Interviewer: The target is a YbaB/EbfC family DNA-binding protein from Pseudonocardiaceae: MTTDPDAMLAGWRQQIDQKMQQAQQLQDAAKAVQVSQTSRDGVVTVTVDHTGNLVGLDLADAVLRKRPAEISGEVLDTLRQAQSKLAERMRDVMQPVTGDDSDTLEAVVTGFRERFPEAENDTAPTCHPAPADDEDDEDGSWMDRRRGF

The starting minibinder is: PPFFTRQLKTSLRSLIRSFVSKFLASISSSSKDSSASSEAKEIISEAFAEILEEIEDELDKGDGDPHHIINVIQSEFEKFSPRIKPEIRKRVLS

The two are predicted to dock like this:
């Protein structure tokens, strides 16, 4: 009595069919995903869809007090932040579909992280220096960079 | 092209390779003739390598629709199944 090859091949086909059904369910769940991100000072809000495309841009009136280069940088920074959250957002919507199959979930999430890396280059670690290094310790002169979302 | 399809391709390749490995190990542990078992493993391994190569060619041509990918895999398997099953039966079940 040895292993039955027909049963082994049928088992393999069943595993492939199950992976296909899961992939379809994951794709359907992913298509509904959108991520909105607001800049630290609240002036720029960006929305991206499941492919990372920009589908929404909202600029508060305060944007008019900024220089064009500041606006452009803030929009691009906010966009990268929104895109960098896609992998986690995808994990959140896909996990109920994959159940115990964490390998499939991690493979998909990793693909999003490869396309939209976490914001190591975006999050300047600003726990130290103020932008200005003038001698004077300050007159409450400012703190413009690190405003909330 | 959606990133989702690329990850599905990777997952399917891994699944196919894992199945081939387990299948060959099962043949080795089940066979009463280690020489015939080694020959059967080589024949089966070559057939699956051909299947995998053809699946990869079709995946590279497609735009990554999961239904298309699974249909290609099933179609290639059905082309080679008659070739593989008799060799398995001869070498494993004898």
């Amino acid at each position: 009595m040895t292993t039955d090859p027909d049963a082994m091949l049928a088992g393999w086909r069943q595993q492939i069919d199950q992976k296909m059904q899961q992939a379809q369910q994951l794709q359907d769940a992913a298509k509904a995903v959108q991520v909105s991100q607001t800049s630290r000072d609240g002036v720029v809000t960006v929305t991206v869809d499941h492919t990372g495309n920009l589908v929404g841009l909202d600029l508060a009136d305060a944007v008019l007090r900024k220089r064009p280069a500041e606006i452009s940088g803030e929009v691009l920074d906010t966009l990268r932040q929104a895109q960098s959250k896609l992998a986690e957002r995808m994990r959140d919507v896909m996990q109920p579909v994959t159940g115990d199959d964490s390998d499939t979930l991690e493979a998909v999430v990793t693909g999003f992280r490869e396309r939209f890396p976490e914001a190591e280059n975006d999050t300047a670690p600003t726990c130290h220096p103020a932008p200005a290094d003038d001698e004077d310790d300050e007159d409450g002169s400012w703190m413009d960079r690190r405003r909330g979302f | 092209p959606p990133f989702f399809t690329r990850q599905l391709k990777t997952s399917l390749r891994s699944l196919i390779r894992s199945f081939v490995s387990k299948f060959l190990a099962s043949i080795s542990s089940s066979s009463k003739d280690s020489s015939a078992s080694s020959e059967a493993k080589e024949i089966i391994s070559e057939a699956f390598a051909e299947i995998l190569e053809e699946i990869e060619d079709e995946l590279d041509k497609g735009d990554g629709d999961p239904h298309h990918i699974i249909n290609v895999i099933q179609s290639e398997f059905e082309k080679f199944s008659p070739r593989i099953k008799p060799e398995i039966r001869k070498r494993v079940l004898s």

Designer: All structures and outcomes here are computed predictions, untested by experiment.

Interviewer: What does H67Q+F77L+E78S do to the binder?

Designer: Predicted affinity stays about the same. These substitutions lie in helix 3, and neither version settles reliably on the target, so contacts offer no explanation. The starting design remains the reference.

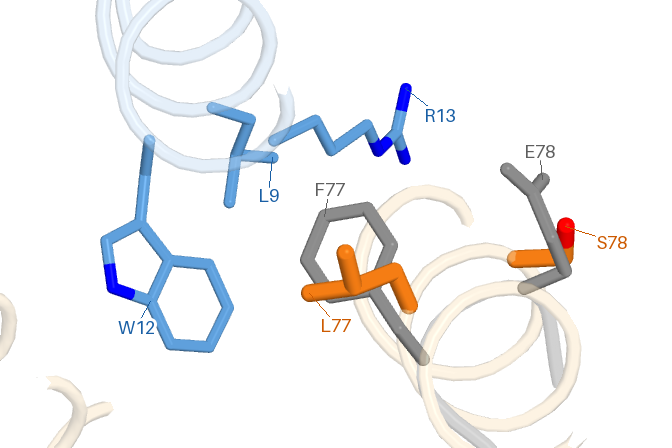
F77L and E78S with target L9, W12 and R13, showing old side chains in gray, new ones in orange and target residues in blue. Here and below, any dashes link polar atoms that lie close in one sampled model; the description keeps to bonds found in a majority of the models.

Interviewer: And F19Y+P66E+Q74R?

Designer: It is expected to reduce affinity. Helix 1 gains a hydroxyl and helix 3 gains charges, but the placement is still too uncertain to say why that hurts.

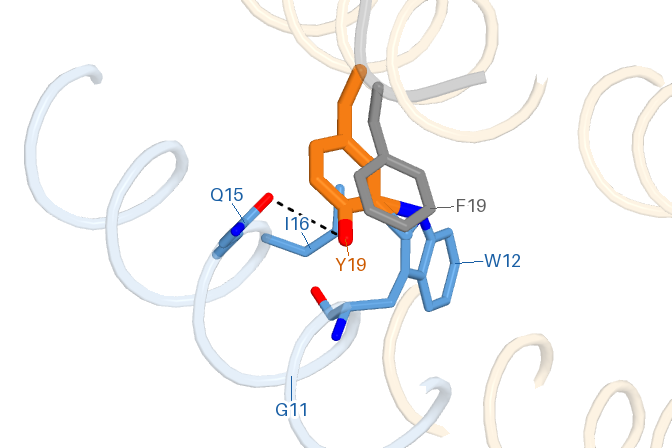
F19Y with target G11, W12, Q15 and I16, the old binder overlaid on the new pose.

Interviewer: What about T10R+S14K+S26W, all in helix 1?

Designer: The modelled interaction gets stronger, and this becomes the reference. A defined pose appears, with binder W26 against target T3, P5 and M8. Its broad ring plausibly covers nonpolar surface that serine cannot. R10 and K14 make no consistent contact, though their contribution cannot be excluded.

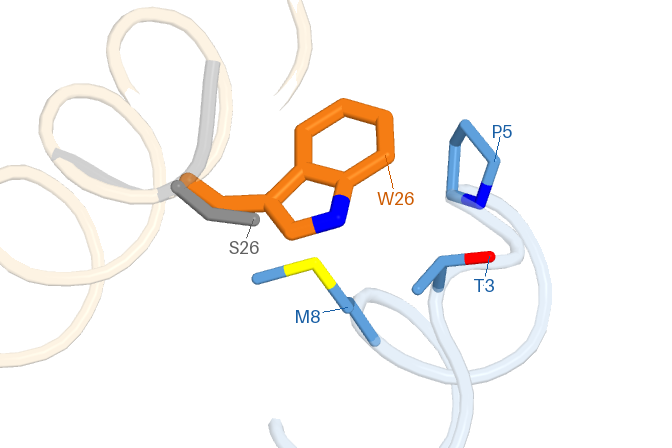
S26W with target T3, P5 and M8, the old binder overlaid on the new pose.

Interviewer: How does F19I+F77M fare?

Designer: Predicted binding weakens. In the reference, binder F19 lies against target M8, L9 and W12, and F77 also meets W12. The replacements stay hydrophobic, yet the pose becomes uncertain, suggesting that shape matters around this tryptophan.

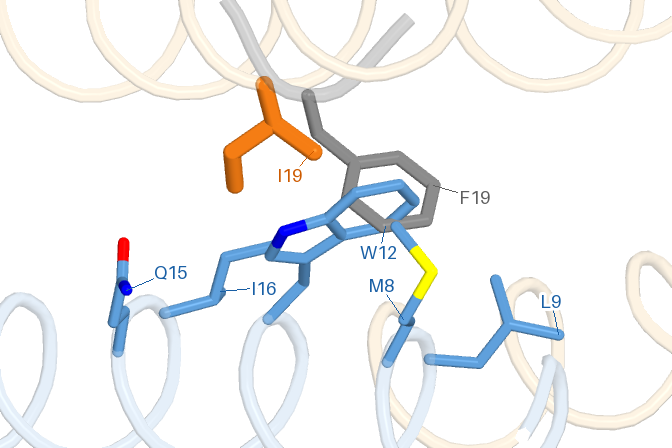
F19I with target M8, L9, W12, Q15 and I16.

Interviewer: And L8V+I73H+K85F?

Designer: Affinity is expected to fall, and the placement turns unreliable. Binder L8 loses reach toward target M20 and A23, I73 becomes polar at the edge of target I16, and K85 gives up the charge that pairs with target D6. Any could contribute.

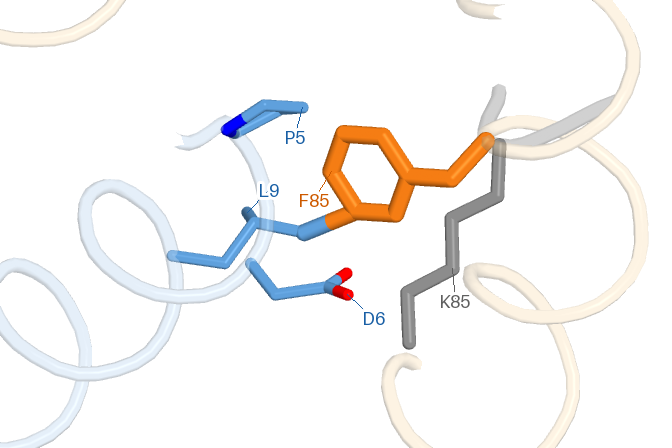
K85F with target P5, D6 and L9.

Interviewer: What happens with F4L+F23K+F48M?

Designer: The modelled interaction gets much weaker, with no settled pose. In the reference, binder F4 contacts target L26, Q27 and V108, F23 covers M8, and F48 grazes W12. Removing these rings together, and putting a charge beside a methionine, probably costs hydrophobic packing.

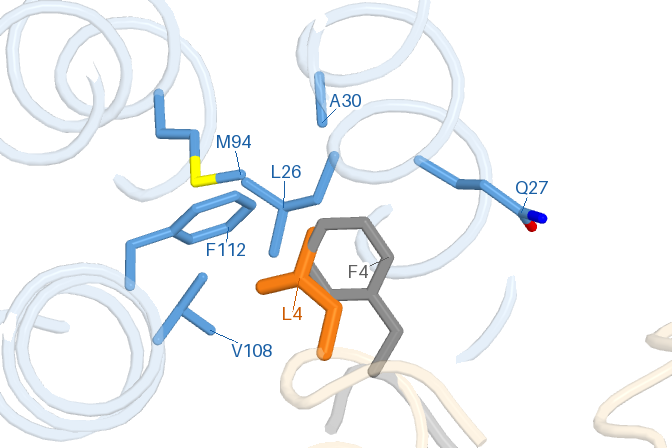
F4L with target L26, Q27, A30, M94, V108 and F112, the variant overlaid on the earlier pose.

Interviewer: And F19V+P66G?

Designer: This is expected to reduce affinity. The binder's contacts from F19 to target M8, L9 and W12, and from P66 to Q24 and Q27, give way to an uncertain arrangement. Valine offers less surface, and glycine may loosen helix 3.

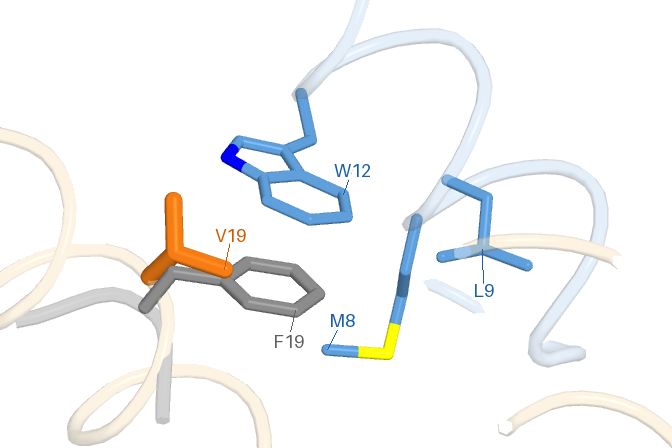
F19V with target M8, L9 and W12.

Interviewer: What comes of Q7T+I51F+P66L?

Designer: It is expected to enhance affinity and becomes the reference. Binder T7 keeps glutamine's contact with target A107 and adds V108, while L66 trades Q24 for A23 and keeps Q27. Both may suit these nonpolar patches better. F51 makes no lasting contact. The pose also moves, bringing binder P1 against target F112, so the credit is hard to assign.

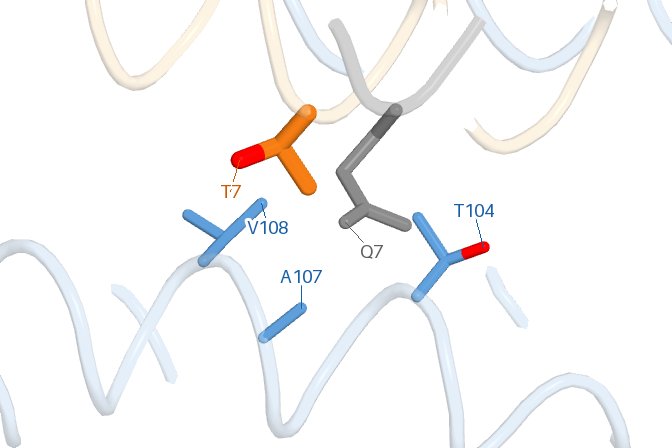
Q7T with target T104, A107 and V108.

Interviewer: And T7S+F48H+I88T?

Designer: Predicted affinity drops sharply, and the pose is no longer dependable. Binder T7, F48 and I88 meet target A107 and V108, W12, and P5, respectively. Each replacement is more polar, likely a poor match for those surfaces.

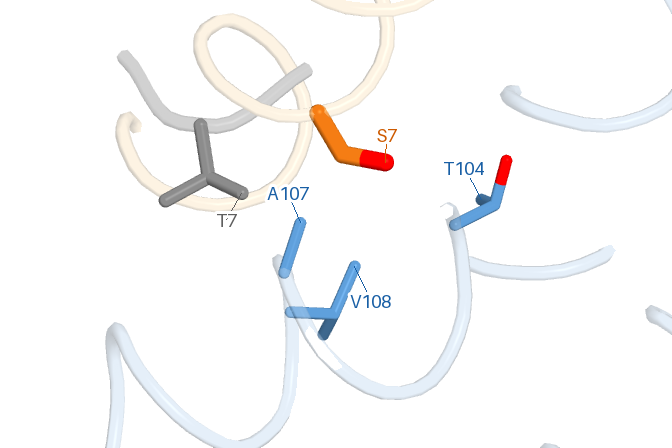
T7S with target T104, A107 and V108.

Interviewer: What about L12T+F48T+F77L?

Designer: The modelled interaction hardly changes, so the reference stays. Binder T12 keeps target M20 but loses K19, T48 leaves W12, and L77 keeps W12 and R13 while exchanging L9 for I16. Binder K85 also loses its salt bridge to target D6. Apparently neither that bridge nor the ring at 48 is indispensable.

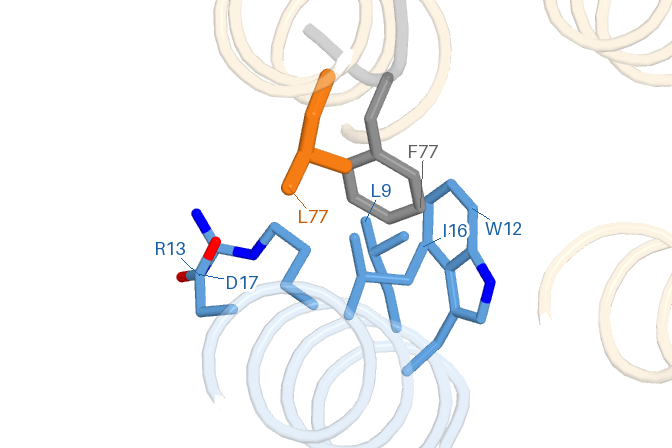
F77L with target L9, W12, R13, I16 and D17.

Interviewer: And I84S+K85H?

Designer: The modelled interaction gets weaker. Binder I84 and K85 both lean on target L9, with K85 also pairing with D6. Their shorter replacements reach neither, and the binder shifts. Since the bridge seems dispensable, uncovering L9 may be the greater cost.

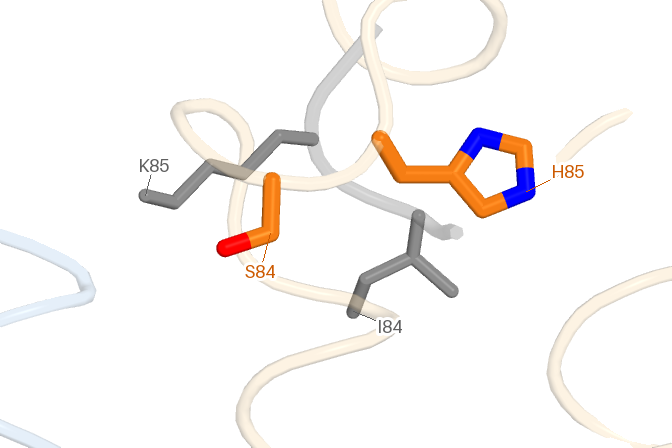
K85H and I84S, the old binder overlaid on the new pose, with no target residue near enough to draw.

Interviewer: How does F3S+V20R+F48K turn out?

Designer: It is expected to reduce affinity greatly, leaving the placement unresolved. Serine removes the binder's ring from target G111, F112 and R115. Binder V20 and F48, both beside target W12, become charged, which probably disturbs that hydrophobic region.

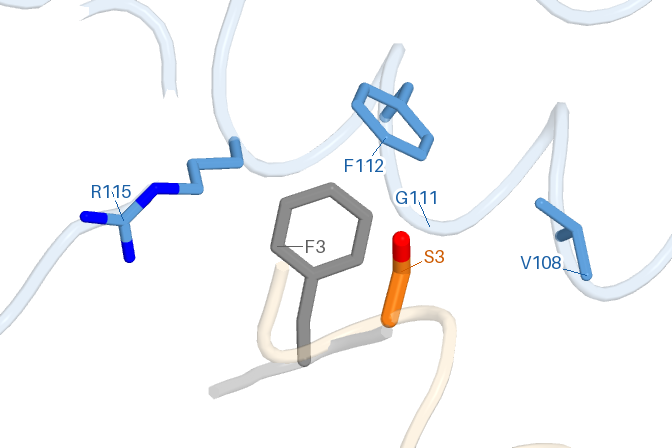
F3S with target V108, G111, F112 and R115.

Interviewer: And R6V+T7F+R89Y?

Designer: The modelled interaction gets much stronger, giving a new reference. Where R6 has no regular partner, binder V6 takes over target A107 and V108 from T7. F7 reaches target K19, Q22, A23, L26, T98 and T104, and Y89 replaces a salt bridge to target D6 with a hydrogen bond. The pose shifts, bringing binder F3 onto target L26, Q27 and A30. Fuller packing between target helices is a likely reason, though no substitution is isolated.

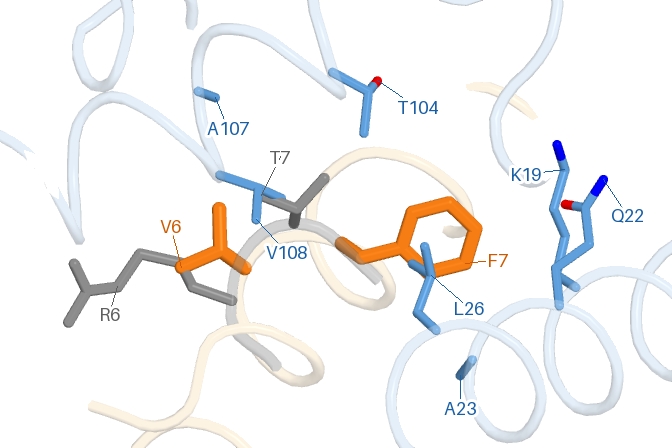
T7F and R6V with target K19, Q22, A23, L26, T104, A107 and V108, the old binder overlaid on the new pose.

Interviewer: What does Q74R+F77A do?

Designer: It is expected to enhance affinity and is carried forward as the reference. Binder 74 moves from touching target M20 to a salt bridge with D17. A77 gives up target W12 and only brushes R13 and I16, perhaps making room for binder S81's new hydrogen bond to R13. Q74R also appears in an earlier design predicted to be weaker, so its value may depend on context.

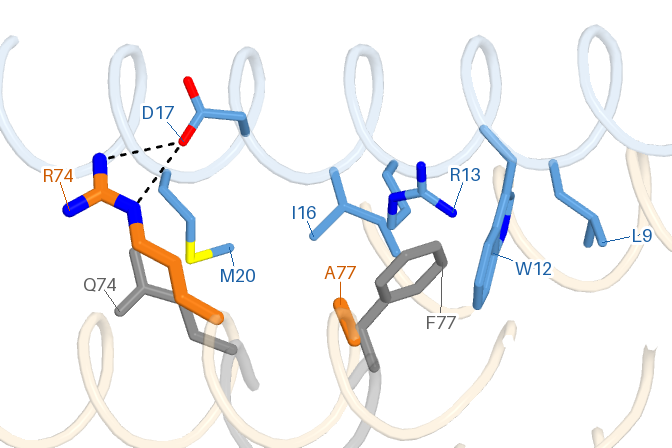
F77A and Q74R with target L9, W12, R13, I16, D17 and M20.

Interviewer: And F3Y+S11T?

Designer: Predicted affinity goes down. Binder F3 nestles among target L26, Q27, A30, M94, V108 and F112. Tyrosine keeps only A30 and F112 of these, while reaching M90 and hydrogen bonding to H50. Its hydroxyl may draw the ring from its hydrophobic seat. Binder T11 touches target K19 just as serine does.

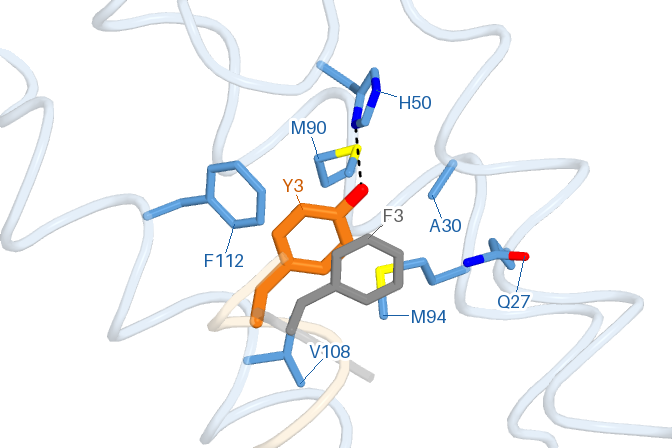
F3Y with target Q27, A30, H50, M90, M94, V108 and F112.

Interviewer: What about F7D+R10L+K14H?

Designer: The modelled interaction gets far weaker. In the reference, binder F7 fits between target helices, R10 forms a salt bridge with target D103, and K14 pairs with D101 and D103 and hydrogen bonds to T104. None of the replacements holds a contact, and the pose shifts. Losing the ring and positive charges while adding aspartate near an acidic patch plausibly explains it.

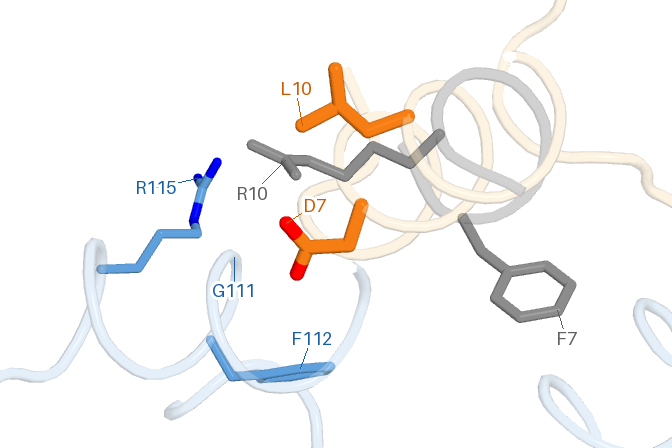
F7D and R10L with target G111, F112 and R115, the old binder overlaid on the new pose.

Interviewer: Which design is best overall?

Designer: The reference produced by Q74R+F77A, with a confidently modelled interface and far stronger predicted binding than the start. It carries R6V+Q7F+T10R+S14K+S26W+I51F+P66L+Q74R+F77A+R89Y, and its sequence is: PPFFTVFLKRSLRKLIRSFVSKFLAWISSSSKDSSASSEAKEIISEAFAEFLEEIEDELDKGDGDLHHIINVIRSEAEKFSPRIKPEIYKRVLS

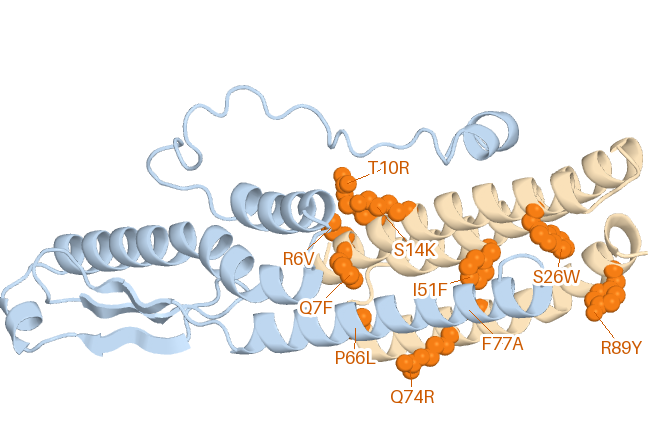
The whole final complex, with the target pale blue, the binder pale orange and side chains differing from the start as orange spheres.

Interviewer: What does this target want from a binder?

Designer: The predictions favor hydrophobic packing along helix 1: phenylalanines at binder 3 and 7 around target L26, valine at 6 against A107 and V108, and aromatics at 19, 23 and 26 over the target's P5, M8, L9 and W12 surface. In helix 3, they favor nonpolar side chains at 66, 84 and 88, facing target A23, L9 and P5.

They also favor positive charges at binder 10 and 14 for target D101 and D103, and at 74 for D17, alongside a small residue at 77. They disfavor polar replacements at 3 and 7, shrinking F19, and stripping several hydrophobic contacts at once. Because the substitutions come in groups, these individual preferences remain inferences.